# Mutating a nanobody against a cupin domain

The surface covered by this nanobody was made of β-strands and neighboring loops, with charged, polar and hydrophobic side chains side by side. It belonged to an (S)-ureidoglycine aminohydrolase cupin domain-containing protein from Actinomycetes.

Target sequence: MAFEILSGLDTRMPAAQPKPTSVDGQVESSVSIPGLRTGEVGLWECDEGTFTADRSTFAEVCYIIAGEAVIATDGASDDMAVSAGSLFVLPRGWRGTWTIREPVRKAFVLISDESPA

Starting nanobody: EVQLVESGGGLVQPGGSLRLSCAASGRTDDIDVMGWYRQAPGKGRELVAGIITGNGKTGYADSVKGRFTISRDNAKNTLYLQMNSLRPEDTAVYYCAFVRGGDPPPGRNNKFYWGQGTLVTVSS

Computed backbone of the complex, before any changes:
């Protein structure tokens, strides 16, 4: 069974599209690797600005390849800074806001809860 | 279901000001972003300004920063856009938009609700 590789640093991303939850007119782009039956893994890019996101139905593992952002969790008092090399999880049920200060490239894995557990 | 009605558009000279209003009705308790978009003739619709409903953070397109101010009146369920120092390139139909669905997985769509638009013409 074959597998595919994306270069985190060098993959040319698809044409960027407007990010629907941005308040700053940000554009975003993503590309995915096939091979998972449930879930998704890929690369994502987004330019400077602020957008809201939620993970009500899935968790997301994030690894920041390039860029800088601040992530505010709804209801929490402290923002979390992330930058190149940051690895973190947005757990299922998470809601919050990203403020990107330098354009971000991110590797991601989306993980859906599913039966059987 | 959300209904949005814009008002306040018109003809104004360069350097002038206008205030747009967007009255919302229906179910708005699960809207994640409220915003103003505009569409000039022959161009696509672009975001002008937005508010995140959960925390009140605002943002603006670079072309309008420092000149436009978005605000809302929670009690009246109304979204506003104050437009100052207007320029001919601001001429467009302005649309109020509400977005349901935070940041769905890639390949899935948010639900947008749109008003019918209000024309702003900036011309000597």
């Amino acid at each position: 069974m074959a597998f595919e590789i994306l270069s985190g640093l060098d993959t040319r991303m698809p044409a960027a599209q407007p990010k629907p939850t941005s308040v700053d007119g940000q554009v975003e782009s993503s590309v995915s690797i096939p091979g998972l039956r449930t879930g998704e893994v890929g690369l994502w890019e987004c330019d400077e600005g602020t957008f809201t996101a939620d993970r009500s139905t899935f968790a997301e593992v994030c690894y920041i390849i390039a860029g800088e952002a601040v992530i505010a969790t709804d209801g929490a008092s402290d923002d979390m800074a992330v930058s190149a090399g940051s690895l973190f999880v947005l757990p299922r049920g998470w809601r919050g806001t990203w403020t990107i200060r330098e354009p971000v490239r991110k590797a991601f894995v989306l993980i859906s809860d599913e039966s059987p557990a | 279901e959300v209904q949005l009605v814009e008002s306040g558009g018109g003809l104004v000279q360069p350097g002038g000001s206008l205030r747009l209003s967007c009255a919302a009705s229906g179910r708005t308790d699960d809207i994640d972003v409220m915003g103003w978009y505009r569409q000039a003739p022959g161009k696509g619709r672009e975001l002008v300004a937005g508010i995140i409903t959960g925390n009140g953070k605002t943002g603006y397109a670079d072309s309008v920063k420092g000149r436009f101010t978005i605000s809302r009146d929670n009690a009246k369920n109304t979204l506003y856009l104050q437009m100052n120092s207007l320029r001919p390139e601001d001429t467009a139909v302005y649309y109020c938009a509400f977005v349901r669905g935070g940041d769905p997985p890639p390949g899935r769509n948010n639900k947008f609700y749109w008003g019918q638009g209000t024309l702003v013409t900036v011309s000597s």

Structures and outcomes alike were computed rather than measured, with each mutation's effect inferred from how a prediction rated the interface. Residues are numbered sequentially along each chain, without an antibody numbering scheme. All mutations were in the binder, and each trial began from the best design so far.

## Trial 1: Gly50→Glu and Phe112→Tyr

Gly50, in CDR2, grazed target Val23, and Phe112, in CDR3, rested on target Pro20. With both mutated, predicted binding was far weaker, and no reliable pose emerged. Glutamate may have crowded the target loop, although the tyrosine's effect could not be separated out.

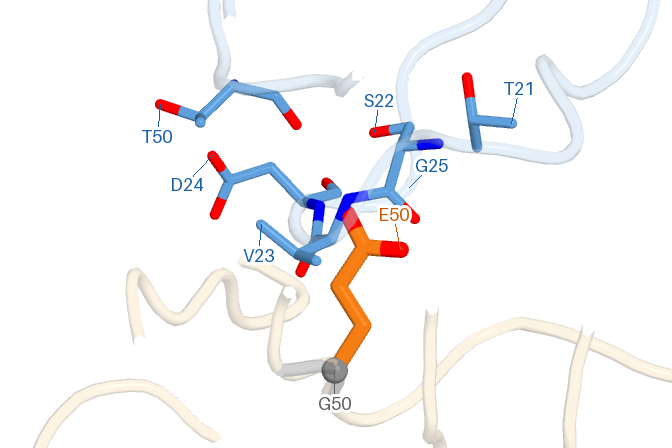
Gly50→Glu is overlaid on the earlier pose near target Val23 and Asp24, with the old side chain gray, the new one orange and target residues blue. In every panel, a dashed line is a polar contact in that particular model; some don't hold up in repeat predictions, and the text doesn't count them.

## Trial 2: Gly59→Asn

Gly59, in CDR2, lightly touched target Val23 and Asp24. Asparagine was predicted to impair binding severely. The nanobody could no longer be placed with confidence, which suggested that this position lacked room for the side chain or needed glycine's backbone freedom.

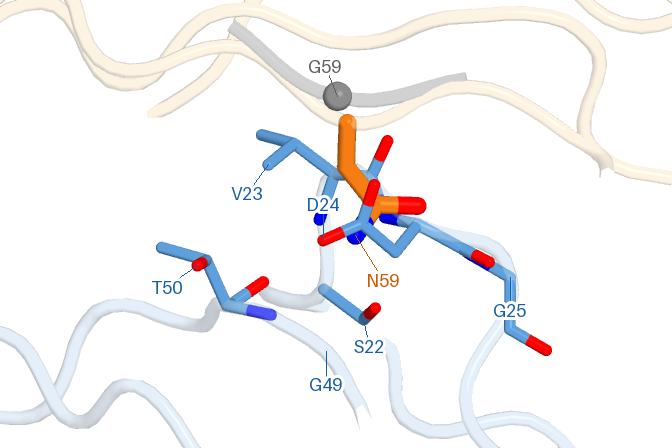
Gly59→Asn is overlaid on the earlier pose beside target Val23 and Asp24.

## Trial 3: Ile52→Asn and Val99→Thr

Ile52, in CDR2, lay against target Val23, Phe51 and Thr52, while Val99, in CDR3, just reached target Pro20. The variant was a far poorer predicted binder, with an uncertain pose. Both mutations put polar groups in place of hydrocarbon, so lost hydrophobic packing was a plausible cause.

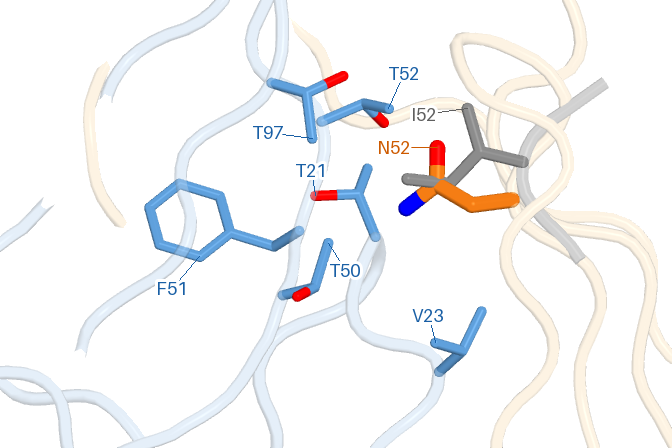
Ile52→Asn is shown with target Val23, Phe51 and Thr52.

## Trial 4: Gly50→Pro and Asp103→Val

Gly50 bordered target Val23. Asp103, in CDR3, formed a salt bridge with target Lys19 and a backbone hydrogen bond with target Arg55, and lay against the target's Ala53 and near its Glu28. Predicted binding became much weaker, leaving no dependable pose. Proline could have distorted the backbone, and valine could not have kept the salt bridge.

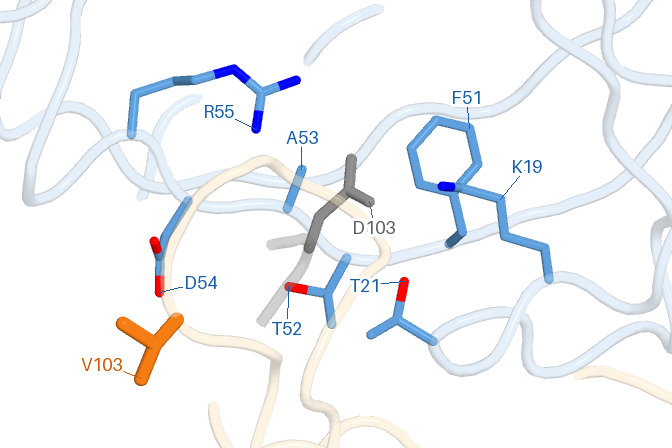
Asp103→Val is overlaid on the earlier pose among target Lys19, Ala53 and Arg55.

## Trial 5: Val33→Ser and Gly59→Ile

Val33, in CDR1, leaned on target Thr21, and Gly59 skimmed target Val23 and Asp24. Together the mutations were predicted to impair binding greatly, and the pose was unreliable. Bulk at position 59 was again a suspect, though serine may also have weakened packing.

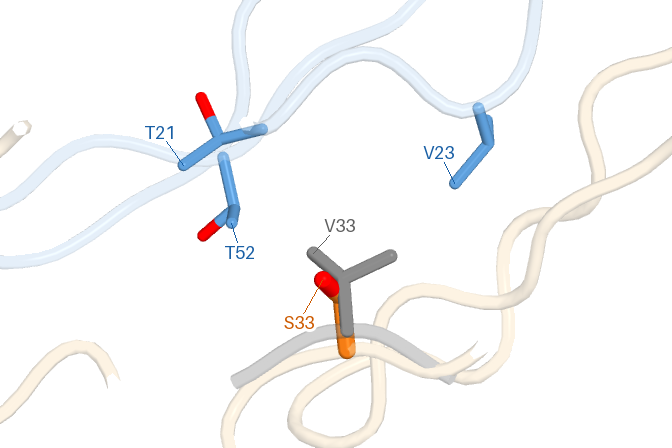
Val33→Ser is overlaid on the earlier pose near target Thr21, Val23 and Thr52.

## Trial 6: Gly59→Ala and Phe112→Tyr

These mutations added a methyl group beside target Val23 and Asp24 and a hydroxyl to the ring resting on target Pro20. The result was a much poorer predicted binder that could not be confidently positioned. Even alanine may have been too large, but Phe112→Tyr was never tested alone.

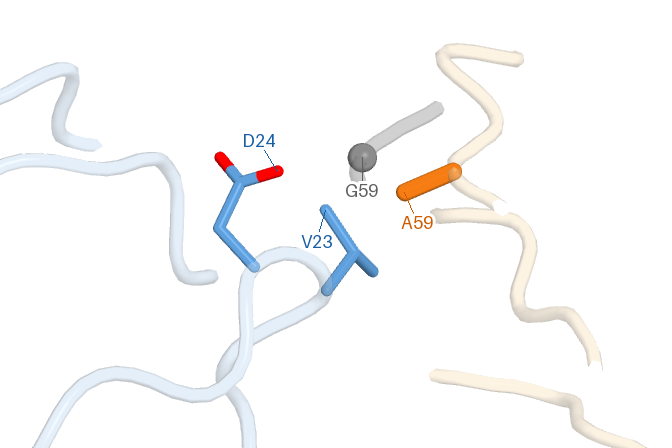
Gly59→Ala is shown beside target Val23 and Asp24.

## Trial 7: Gly50→Asn and Gly59→Asn

Both glycines brushed target Val23, and Gly59 also reached target Asp24. Predicted binding was far weaker, with no trustworthy pose. Because Gly59→Asn had been severely damaging by itself, this trial revealed little about position 50.

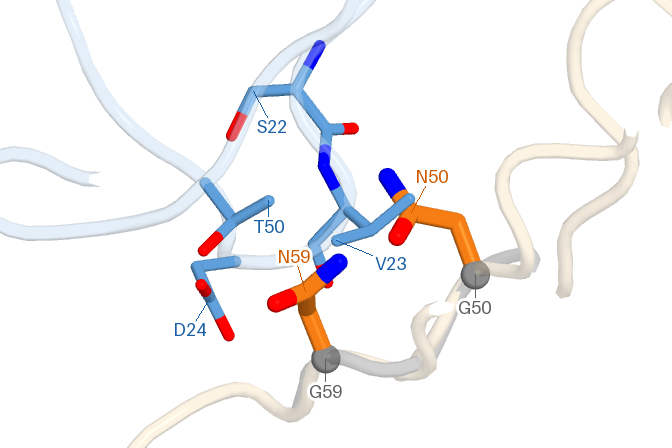
Gly50→Asn and Gly59→Asn are overlaid on the earlier pose around target Val23 and Asp24.

## Trial 8: Asp32→Ser and Lys57→Val

Asp32, in CDR1, formed a salt bridge with target Arg95. Lys57, in CDR2, made glancing contact with target Val23, Ala72, Thr97 and Thr99. The pair was predicted to improve binding, and both mutations were carried forward.

Ser32 only grazed target Thr21 and Thr52, as Val57 did target Val23 and Thr50. Elsewhere, binder Gly50 gained a backbone hydrogen bond with target Val23, binder Pro106 settled against target Ser30 and Phe108, and binder Ile52 left target Phe51. The shorter side chains may have let the nanobody seat better despite the lost salt bridge, but neither could be credited alone.

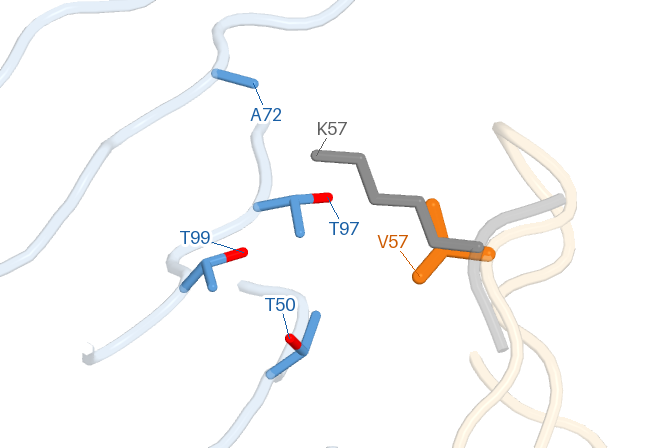
Lys57→Val is shown with target Thr50, Ala72, Thr97 and Thr99.

## Trial 9: Ile52→Lys and Asp103→Gly

Ile52 now lay against target Val23 and Thr52, and the contacts of Asp103 included salt bridges with target Lys19 and Arg55. Compared with the best design so far, the variant had much weaker predicted binding and no reliable pose. A charge at a packing site, the loss of the aspartate's contacts, or both could have been responsible.

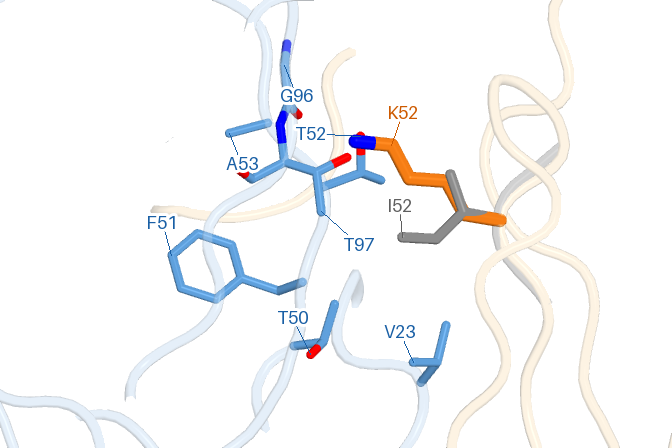
Ile52→Lys is overlaid on the earlier pose near target Val23, Phe51 and Thr52.

## Trial 10: Asn55→Thr and Gly59→Ser

Asn55, in CDR2, was hydrogen-bonded to target Thr97, and Gly59 still bordered target Val23 and Asp24. Mutating both gave a far poorer predicted binder of uncertain placement. This fitted a need for glycine at position 59, although disturbing the hydrogen bond could also have mattered.

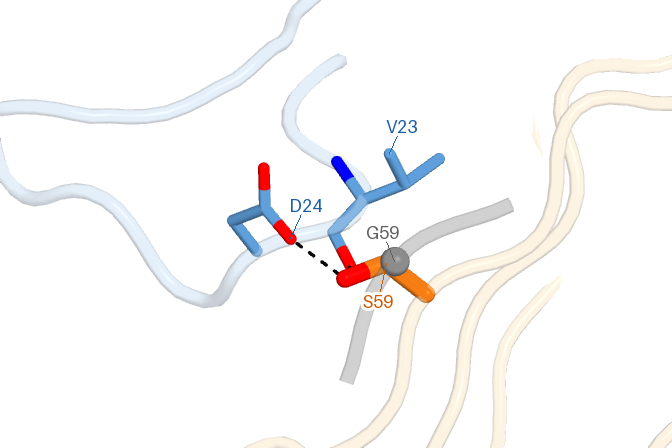
Gly59→Ser is shown next to target Val23 and Asp24.

## Trial 11: Val33→Leu and Pro105→Asn

Val33 rested on target Thr21, and Pro105, in CDR3, on target Phe58. The mutations were predicted to impair binding.

Leu33 spread across target Thr21, Ser22 and Val23, whereas Asn105 merely brushed target Glu28 and Leu110. Binder Pro104 met target Arg55, but binder Asp103 lost its salt bridge to that residue. Losing the rigid, nonpolar ring at position 105 may have outweighed the leucine's wider contact.

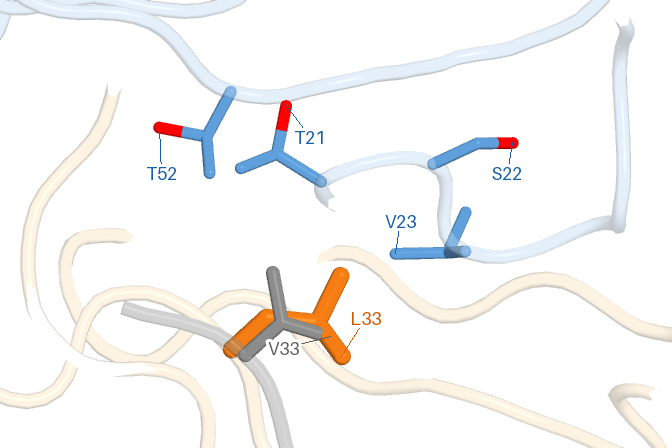
Val33→Leu is shown with target Thr21, Ser22, Val23 and Thr52.

## Trial 12: Pro104→Gly

Pro104, in CDR3, had no consistent contact with the target. With glycine, predicted binding was stronger, and this variant became the best design so far.

Gly104 formed a hydrogen bond between its backbone and that of target Asp54. Binder Tyr60 gained a similar bond with target Val23, and binder Val99 packed against target Pro20. Binder Asp103 lost its salt bridge with target Lys19 and traded one like-charged neighbor, target Glu28, for another, target Asp54. Glycine's small size and flexibility probably allowed CDR3 to adopt a better-fitting shape.

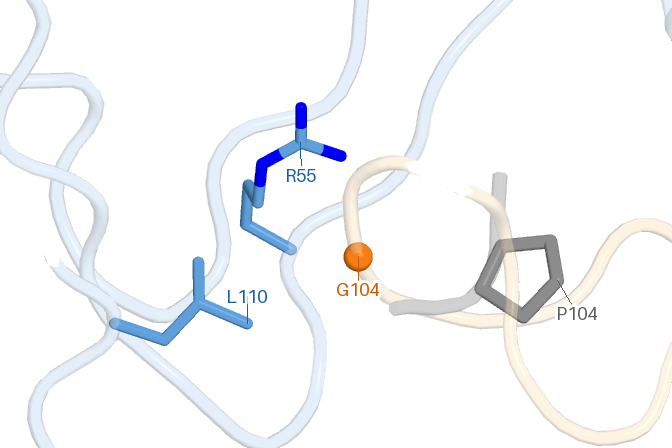
Pro104→Gly is shown near target Arg55 and Leu110.

## Trial 13: Pro106→Ser

Pro106, in CDR3, sat against target Ser30. Serine made the nanobody a poorer predicted binder. It formed a hydrogen bond with target Glu40, but binder Gly104 lost its bond to target Asp54, and binder Val99 its packing on target Pro20. This proline seemed to support a loop shape worth more than the new polar contact.

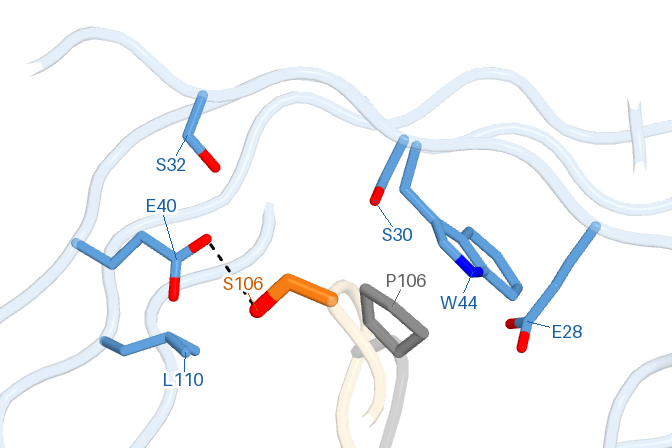
Pro106→Ser is shown with target Ser30, Glu40 and Trp44.

## Trial 14: Thr58→Leu and Gly104→Ser

Thr58, in CDR2, grazed target Val23, and Gly104 held the backbone of target Asp54. Predicted binding was weaker after the two mutations.

Leu58 remained a marginal contact. Ser104 lay against target Phe58 without the backbone bond, while binder Asp103 regained its salt bridge with target Lys19. Serine also has a backbone NH, so glycine's advantage may have been conformational, although the leucine could have shared the blame.

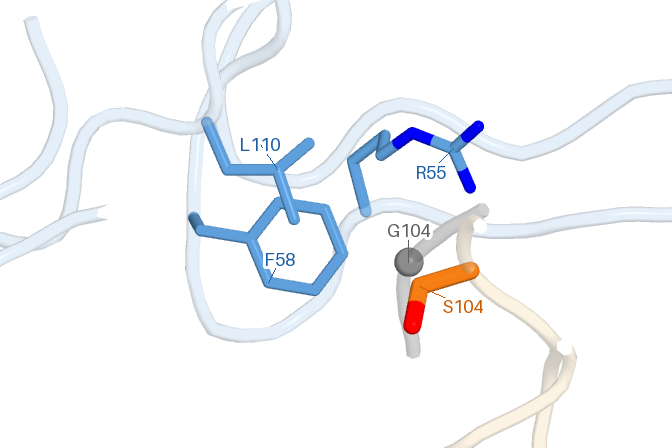
Gly104→Ser is shown with target Arg55, Phe58 and Leu110.

## Trial 15: Gly50→Glu

Gly50 by now shared a backbone hydrogen bond with target Val23. Glutamate alone was predicted to impair binding severely, and no dependable pose remained. As suspected in trial 1, a long, charged side chain probably could not fit where the two backbones met.

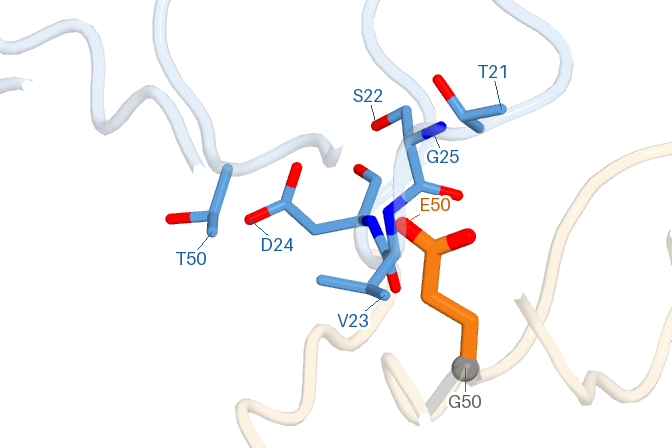
Gly50→Glu is overlaid on the earlier pose beside target Ser22, Val23 and Asp24.

## Trial 16: Thr58→Ile and Gly102→Asp

Thr58 lightly touched target Val23, and Gly102, in CDR3, just reached target Asp54. Predicted binding was essentially unchanged, and the mutations were not kept.

Ile58 stayed peripheral. Asp102 gained a salt bridge with target Lys19, packing and a hydrogen bond with target Thr21, and a backbone bond with target Asp54. These added contacts did not explain the neutral outcome.

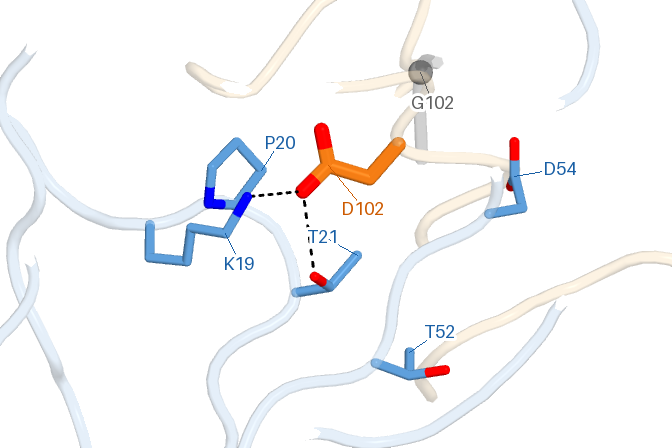
Gly102→Asp is shown among target Lys19, Thr21 and Asp54.

## Trial 17: Thr58→Ile

Thr58, at the fringe of target Val23, was mutated alone. The variant was an about equally good predicted binder and was not retained. Isoleucine made the same faint contact, and its neutrality suggested that Gly102→Asp had also had little net effect.

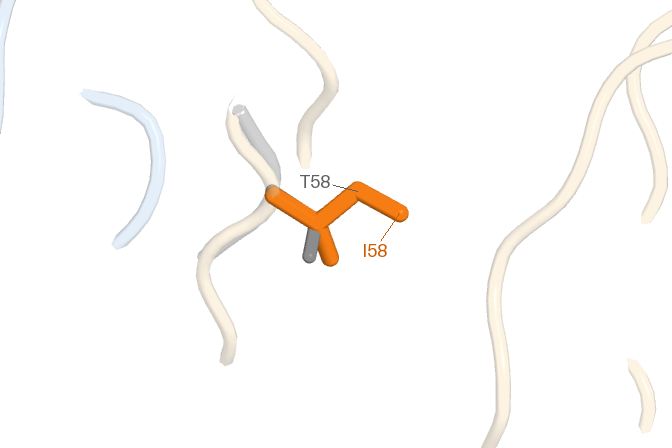
Thr58→Ile is shown with no target residue near enough to draw.

## The best design

The best design came from trial 12 and carried Asp32→Ser, Lys57→Val and Pro104→Gly. Its predicted binding was far stronger than that of the starting nanobody, and its interface was modelled with confidence.

Final sequence: EVQLVESGGGLVQPGGSLRLSCAASGRTDDISVMGWYRQAPGKGRELVAGIITGNGVTGYADSVKGRFTISRDNAKNTLYLQMNSLRPEDTAVYYCAFVRGGDGPPGRNNKFYWGQGTLVTVSS

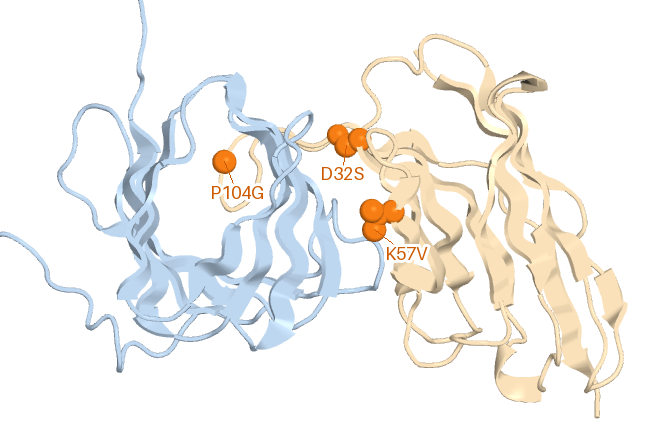
The whole final complex is shown with the target pale blue, the binder pale orange and the side chains that differ from the start as orange spheres.

## What this target wants from a binder

The predictions favored a close backbone approach to target Val23, with hydrogen bonds from binder Gly50 and Tyr60, and glycine at binder positions 50 and 59. Every variant that replaced either glycine fared far worse, although only Gly50→Glu and Gly59→Asn were tested alone. Mostly nonpolar binder residues surrounded this target loop: Val33 on its Thr21, Leu47 and Ile52 on its Val23, and Val99, Asn110 and Phe112 on its Pro20. Binder Asn55 added a hydrogen bond to target Thr97, and short, uncharged residues at binder positions 32 and 57 were favored as a pair.

In CDR3, the predictions favored a flexible Gly104, bonded to the backbone of target Asp54, followed by rigid prolines. Binder Pro105 nestled among target Trp44, Arg55, Glu60, Phe108 and Leu110, and binder Pro106 lay on target Ser30. Binder Asp103 was hydrogen-bonded to target Ser56 and Thr57, and binder Arg108 paired with target Glu40.

The predictions argued against side chains at binder positions 50 and 59 and against serine at 106. Less directly, through paired mutations, they also disfavored polar residues at binder position 52 and the replacement of Asp103 or Pro105. Extra salt bridges did not reliably strengthen predicted binding, and backbone fit appeared to matter more.